# Side-chain changes in a minibinder against a bacterial PIN domain protein

The binder covered a mixed surface on a bacterial PIN domain-containing protein: a largely hydrophobic patch, loops with exposed backbone groups, and both ends of the chain. All structures and binding effects described here were model predictions and should not be taken as experimental results.

Target sequence: MTHSVLLDTSFFIRLLNDEDPLHQNARDYFRYFLESDINIKTSTISIAEYCVGGALNELPLMNIQVLPFNLDHAKRTGEFAKAIFEEKNISREDLKPRAIIPNDSKLFAQADCDKSIAFFVTSDSRSMKTHKMLSKRIKPSFEIIDINIPYDRQFGILDLK

Starting binder, 83 residues: QANLRATLLRLKLSVKHYGKKQAEEVIKEVLKDIAENLLDELSKKAKMPESIKKGLEKFKKEGKIPSKEFIKELIKYMEKVLD

Here is the predicted structure of the unmutated complex.
């Protein structure tokens, strides 16, 4: 049985900047996933977000499976976005015809549709809040890991010399 | 809230360190989540073997970590449920 994690843009920002306060945490998670034979995945949506300020060739794509956004993801995104809007008390009548669907809804839909993804791994507190709102209405198939919690606390691993 | 995929992965990762105190505390937390929050969902997807039912009941009553062999059997059952 294969297990995977989905990394978002906020993870890469921490991983790729050695002066970032969460750089070591992100690096430790990335190494731990590789050493544990956990497949590392990311969305083309997260890559697009990264490329607003960064270069594609900075991403460690040789170790990462890139996930395209497909029709099943689009259907599930609509279901997740609706649930989140309802939790925020945003009625259908208040939505503009071209309402922007949050990227979190798209990323959560991709993670939910992929049977191997156990964790959505992020440093973004807004993603955690959105996941909590969603979970009140639709239980996703994955959990969130906040990398502010170090990997060894997250998984109960004793520090080995 | 406990989640089947995440719970299975946490259990598989922590059992690698079975015998170490911190790993055993994580295993106990995971088993507690299974026994309290996931039994119905697991049972609906696949019939739970009697040995696993009895082992989880014993864990709930005694609070002692089960054998590594029991945890490996539980992992196989959960993998079957999620397959």
């Amino acid at each position: 049985m294969t297990h995977s994690v989905l990394l978002d843009t906020s993870f890469f920002i921490r991983l790729l900047n050695d002066e970032d306060p969460l750089h070591q945490n992100a690096r430790d998670y990335f190494r731990y996933f590789l050493e544990s034979d956990i497949n590392i995945k990311t969305s083309t949506i997260s890559i697009a977000e990264y490329c607003v300020g960064g270069a594609l060739n900075e991403l460690p794509l040789m170790n990462i499976q890139v996930l395209p956004f497909n029709l099943d993801h689009a259907k599930r995104t609509g279901e997740f976005a609706k649930a989140i809007f309802e939790e925020k008390n945003i009625s259908r009548e208040d939505l503009k015809p071209r309402a922007i669907i949050p990227n979190d809804s798209k990323l959560f839909a991709q993670a939910d549709c992929d049977k191997s993804i156990a964790f959505f791994v992020t440093s973004d507190s807004r993603s955690m809040k959105t996941h909590k709102m969603l979970s009140k209405r639709i239980k996703p198939s994955f959990e969130i890991i906040d990398i502010n919690i170090p990997y060894d606390r997250q998984f109960g691993i004793l520090d080995l010399k | 809230q406990a989640n089947l995929r995440a719970t299975l992965l946490r259990l598989k990762l922590s059992v690698k360190h079975y015998g170490k105190k911190q790993a055993e505390e994580v295993i106990k937390e995971v088993l507690k989540d299974i026994a309290e929050n996931l039994l119905d969902e697991l049972s609906k997807k696949a019939k739970m073997p009697e040995s696993i039912k009895k082992g989880l009941e014993k864990f709930k009553k005694e609070g002692k970590i089960p054998s590594k062999e029991f945890i490996k059997e539980l992992i196989k059952y959960m993998e079957k449920v999620l397959d």

In the binder's first helix, A6, L9 and L13 lay on a patch that included target I38, F119 and F155. Binder N3 and R5 hydrogen-bonded to the target's backbone, and the second helix reached its C-terminal segment. Each mutant was made from, and compared with, the working design, meaning the best design up to that point. All changes were in the binder.

## N to Q at position 3 and A to E at position 23

Predicted binding deteriorated sharply. N3, in the binder's opening loop, had hydrogen-bonded to the backbone of target P140 and S141, while A23 in the second helix grazed target G156. The mutant could not be placed reliably. Glutamine may have been too long for those bonds, but neither change was tested alone.

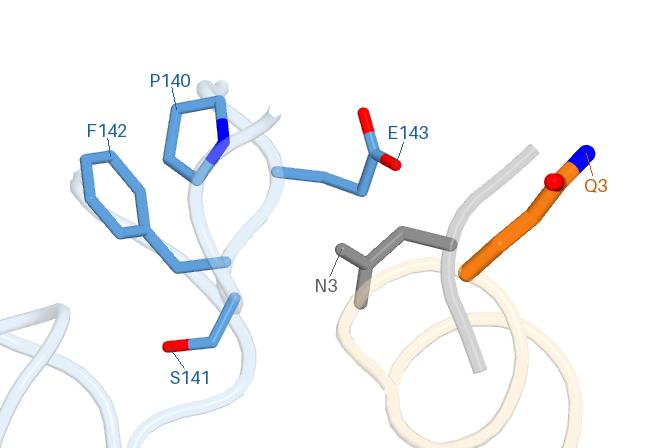
N to Q at position 3 beside target P140 to E143, with the old side chain gray, the new one orange and target residues blue. Here and below, any dashes link polar atoms that lie close in one sampled model; the text follows the consensus of the predictions, so the two can differ.

## A to L at position 6 and E to K at position 41

With these changes, binding was expected to decrease greatly. Binder A6 had rested against target F119 and E143, and E41 in the second helix had formed a salt bridge with target K139. No dependable pose emerged. Crowding by leucine and repulsion between lysines were both plausible causes.

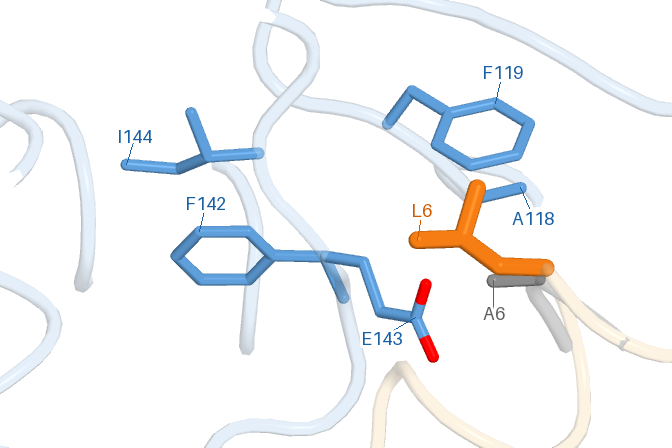
A to L at position 6, laid onto the earlier pose, near target F119 and E143.

## R to E at position 5

Modelled binding moved steeply downward. Binder R5 had lain against target K115 and A118 and hydrogen-bonded to the K115 backbone. Glutamate cannot donate hydrogen bonds to backbone carbonyls as arginine does, which may explain why the mutant lacked a well-defined pose.

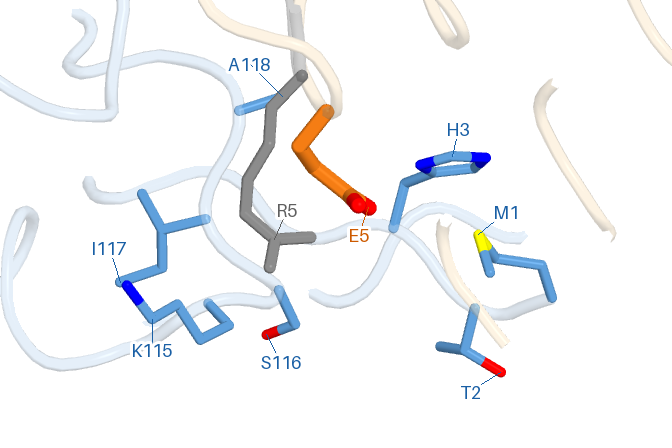
R to E at position 5, near target K115 to A118.

## N to M at position 3 and H to L at position 17

The prediction flagged a large possible loss of affinity. Methionine lacked the amide with which binder N3 had bonded to the target's backbone, and leucine replaced a first-helix histidine that had touched target I157. The mutant's placement was uncertain, and the two effects could not be separated.

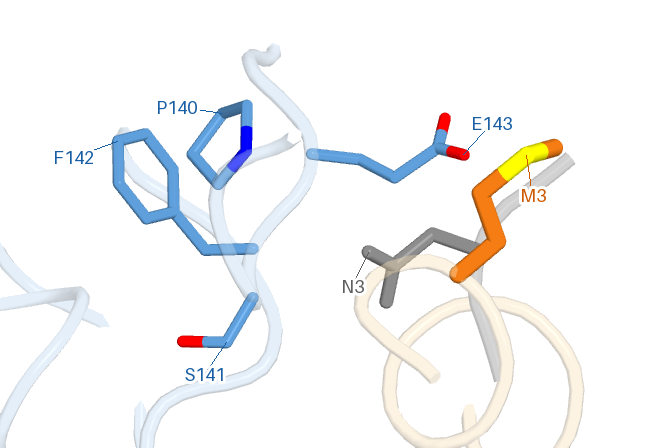
N to M at position 3, near target P140 to E143.

## L to Y at position 8

Computed binding was impaired. Tyrosine met target M1 and H3, as leucine had, and binder R5 and A6 gained contacts. However, binder L9 lost target I38 and A118, and R10 lost its bond to the backbone of target Q154. The ring may have shifted the first helix on the hydrophobic patch.

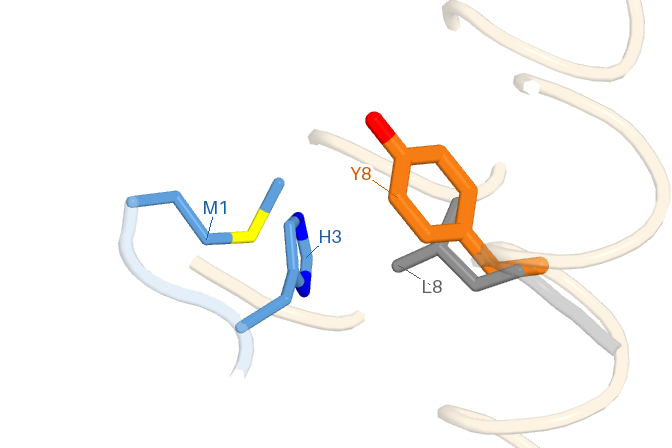
L to Y at position 8, near target M1 and H3.

## R to E at position 5 and L to W at position 13

The predicted effect was much reduced binding, with no reliable pose. Binder L13 had nestled among target Y32, I38 and F155. Because glutamate at position 5 had been very damaging alone, the result said little about tryptophan.

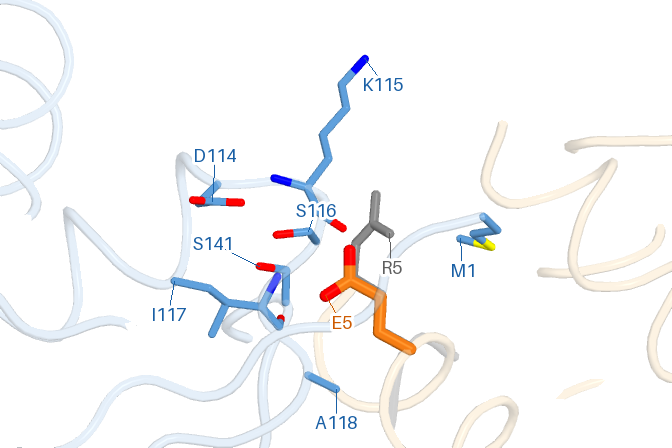
R to E at position 5, laid onto the earlier pose, near target D114 to A118.

## R to M at position 5

Relative to the working design, predicted binding deteriorated. Methionine touched target M1, H3, S116 and A118 but gave up the hydrogen bond to the K115 backbone. It cost less than glutamate, yet nonpolar packing apparently could not replace arginine's polar contact.

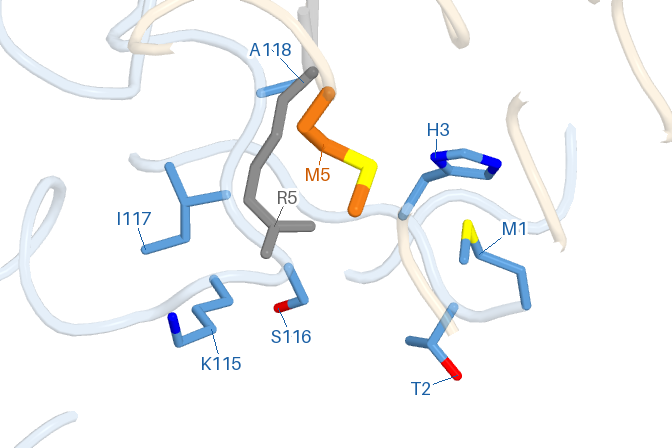
R to M at position 5, near target M1, H3 and K115 to A118.

## N to S at position 3 and Q to K at position 22

With this pair, binding was expected to increase greatly, and the mutant became the working design. Serine kept the bonds to target S141 and E143 but not to P140. Lysine, in the second helix, lay against target G156 and L158, as glutamine had. Binder R5 gained hydrogen bonds to the backbone of target A111 and D112, while L8 lost target M1. The smaller serine may have let R5 settle closer, although neither change could be credited alone.

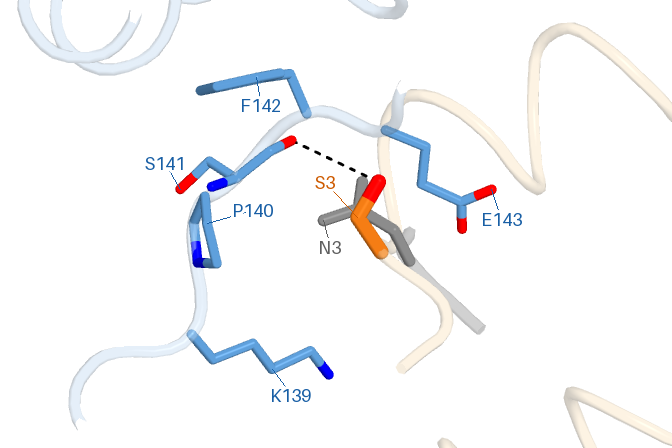
N to S at position 3, near target K139 to E143.

## Q to H at position 1 and L to Q at position 8

The direction of computed binding was sharply downward. Binder Q1 had only brushed target K139 and E143, whereas histidine bonded to K139 through its backbone. Glutamine at position 8 gained a hydrogen bond to target H3 as binder K12 lost its own, and binder K12 and E79 bonded to the backbone of target M1. New hydrogen bonds thus did not guarantee a better design.

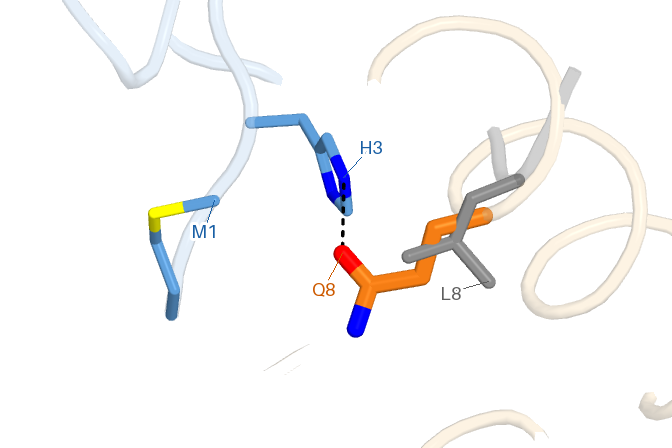
L to Q at position 8, near target M1 and H3.

## L to F at position 8

The model pointed to a possible loss of affinity. Phenylalanine kept leucine's contact with target H3 and added M1. Binder K22 reached target R153, but K12 no longer packed against target H3. As with tyrosine, a ring here seemed to disturb neighbouring contacts.

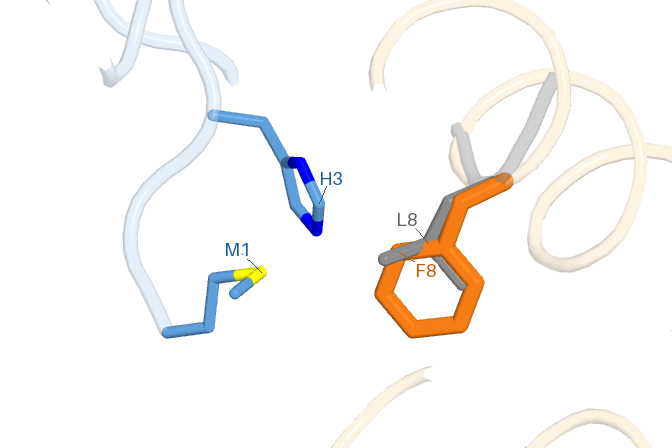
L to F at position 8, near target M1 and H3.

## A to G at position 23

Predicted binding was improved, and the change was carried forward. In the working design, A23 had shared a backbone hydrogen bond with target G156, whereas glycine merely grazed target L160. Binder K22 moved from target G156 to D159 and L160, and L13 lost target Y32. Removing the methyl group may have let the target's tail lie more favourably against the second helix.

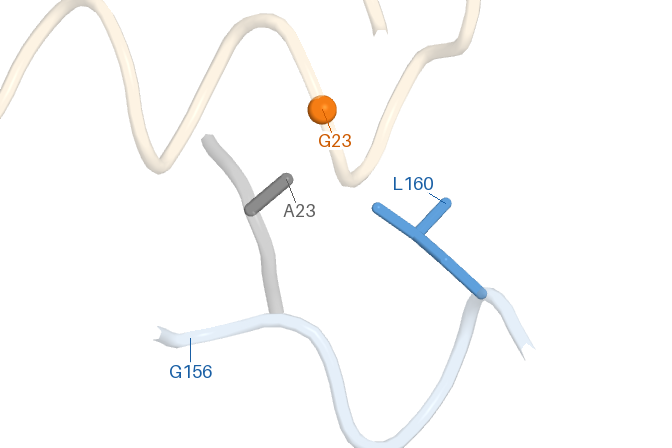
A to G at position 23, near target G156 and L160.

## Q to S at position 1

This change was predicted to reduce binding greatly. Serine, like glutamine, made only glancing contact with target K139 and E143. Binder H17 lost target L160, while binder R5, L13 and K22 gained contacts. These shifts did not explain so large a loss.

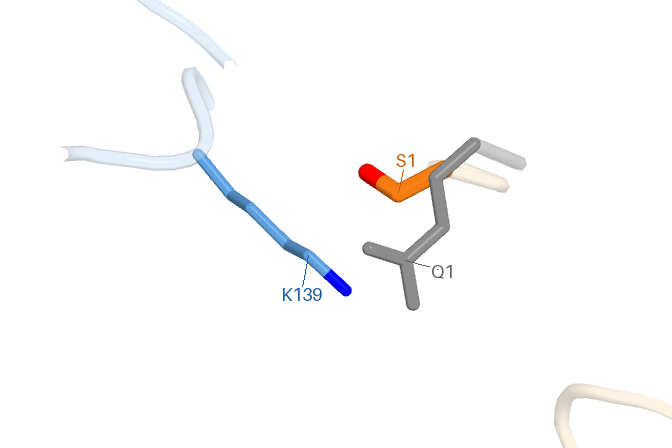
Q to S at position 1, near target K139.

## Q to G at position 1 and R to D at position 5

Modelled binding deteriorated severely, and no trustworthy pose remained. In the working design, R5 hydrogen-bonded to the backbone of target A111, D112, D114, K115 and I117. A short, acidic aspartate was unlikely to sustain that network, though losing binder Q1 may also have mattered.

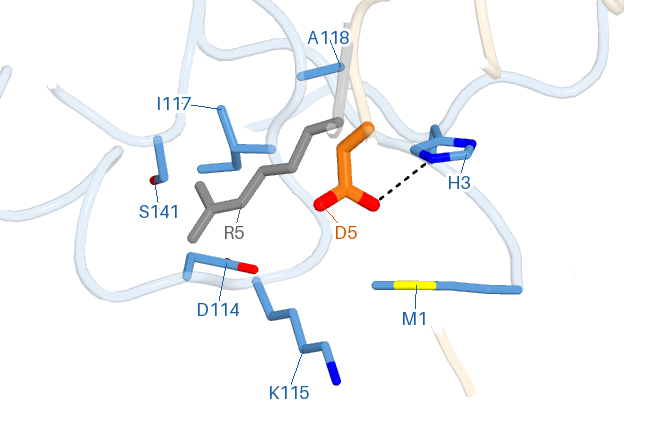
R to D at position 5, near target D114, K115, I117 and A118.

## A to M at position 6 and L to Y at position 38

Once both changes were made, binding was expected to fall steeply. Binder A6 had sat against target F119 and E143, while binder L38, in the second helix, scarcely reached target K139. The mutant's pose was unresolved. Like leucine earlier, methionine may have been too large for position 6, though neither was tested alone.

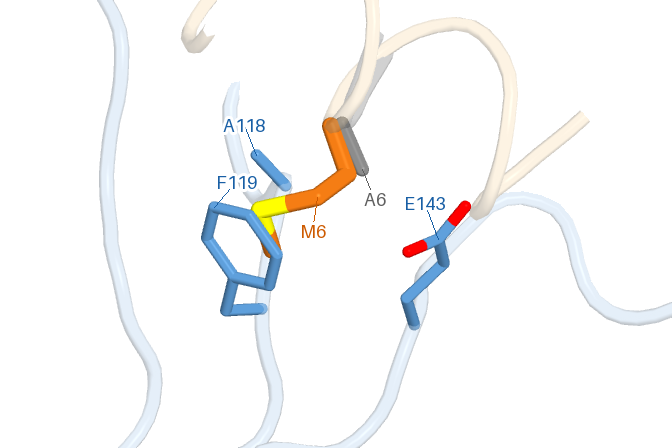
A to M at position 6, laid onto the earlier pose, near target A118, F119 and E143.

## L to P at position 9 and D to E at position 83

Predicted binding turned strongly downward. Proline kept leucine's contacts with target H3 and F119 but lost I38 and A118, and gains by binder R5 and L13 did not compensate. The binder's last residue stayed peripheral, near target M1. Proline, which also tends to distort helices, was the likelier cause.

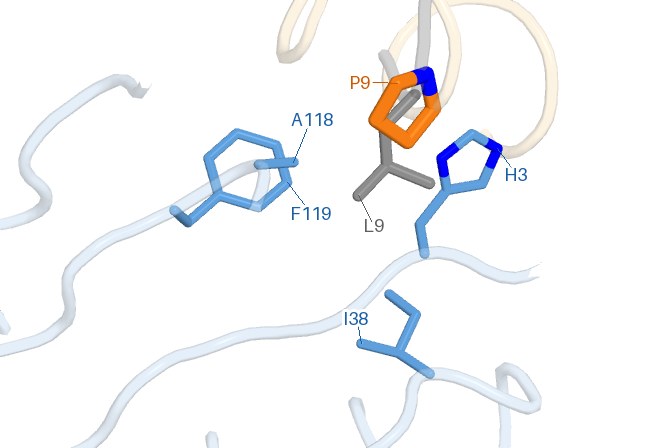
L to P at position 9, near target H3, I38, A118 and F119.

## R to K at position 5 and R to V at position 10

Computed binding was greatly impaired, and the binder could not be positioned with confidence. Lysine kept the charge of binder R5 but lacked the branched guanidinium group that had spanned the target's backbone. Valine shortened a side chain that had rested on target F119. Either change could have been responsible.

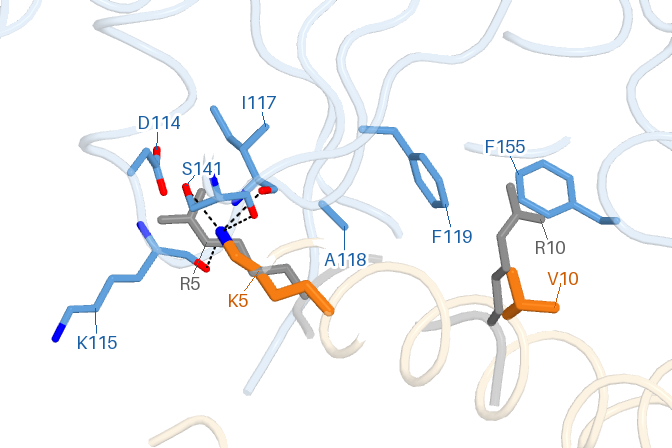
R to K at position 5 and R to V at position 10, near target K115, I117, F119 and F155.

## The final design and what the target favoured

The best design carried N to S at position 3, Q to K at position 22 and A to G at position 23. It was predicted to bind far better than the starting binder, and its interface was modelled with confidence.

Final binder: QASLRATLLRLKLSVKHYGKKKGEEVIKEVLKDIAENLLDELSKKAKMPESIKKGLEKFKKEGKIPSKEFIKELIKYMEKVLD

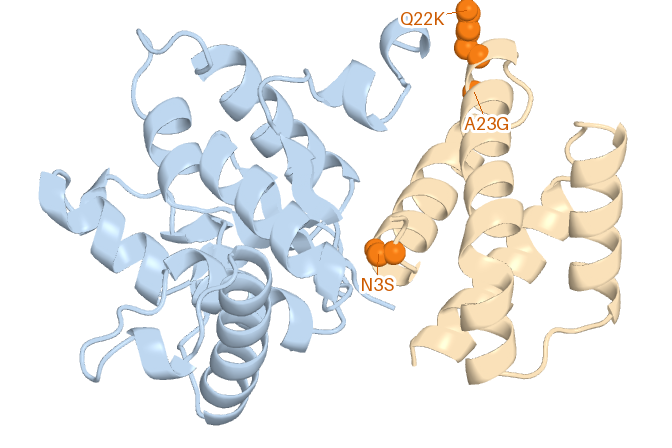
The final complex, with the target pale blue, the binder pale orange and the side chains that differ from the start as orange spheres.

The predictions favoured arginine at binder position 5, where it bonded to the target's backbone between A111 and I117. They also favoured small residues nearby, serine at 3 and alanine at 6, although that evidence came from paired changes. Leucines at 9 and 13 covered the hydrophobic patch, R10 rested on target F119, and leucine suited position 8 better than the aromatic residues tried. In the second helix, lysine at 22, beside glycine at 23, formed a salt bridge with target D159, and E41 paired with target K139.

The predictions argued against replacing binder R5, especially with an acid, and less directly against bulk at 3 or 6 and proline at 9. They also favoured keeping glutamine at position 1, despite its slight contact with the target.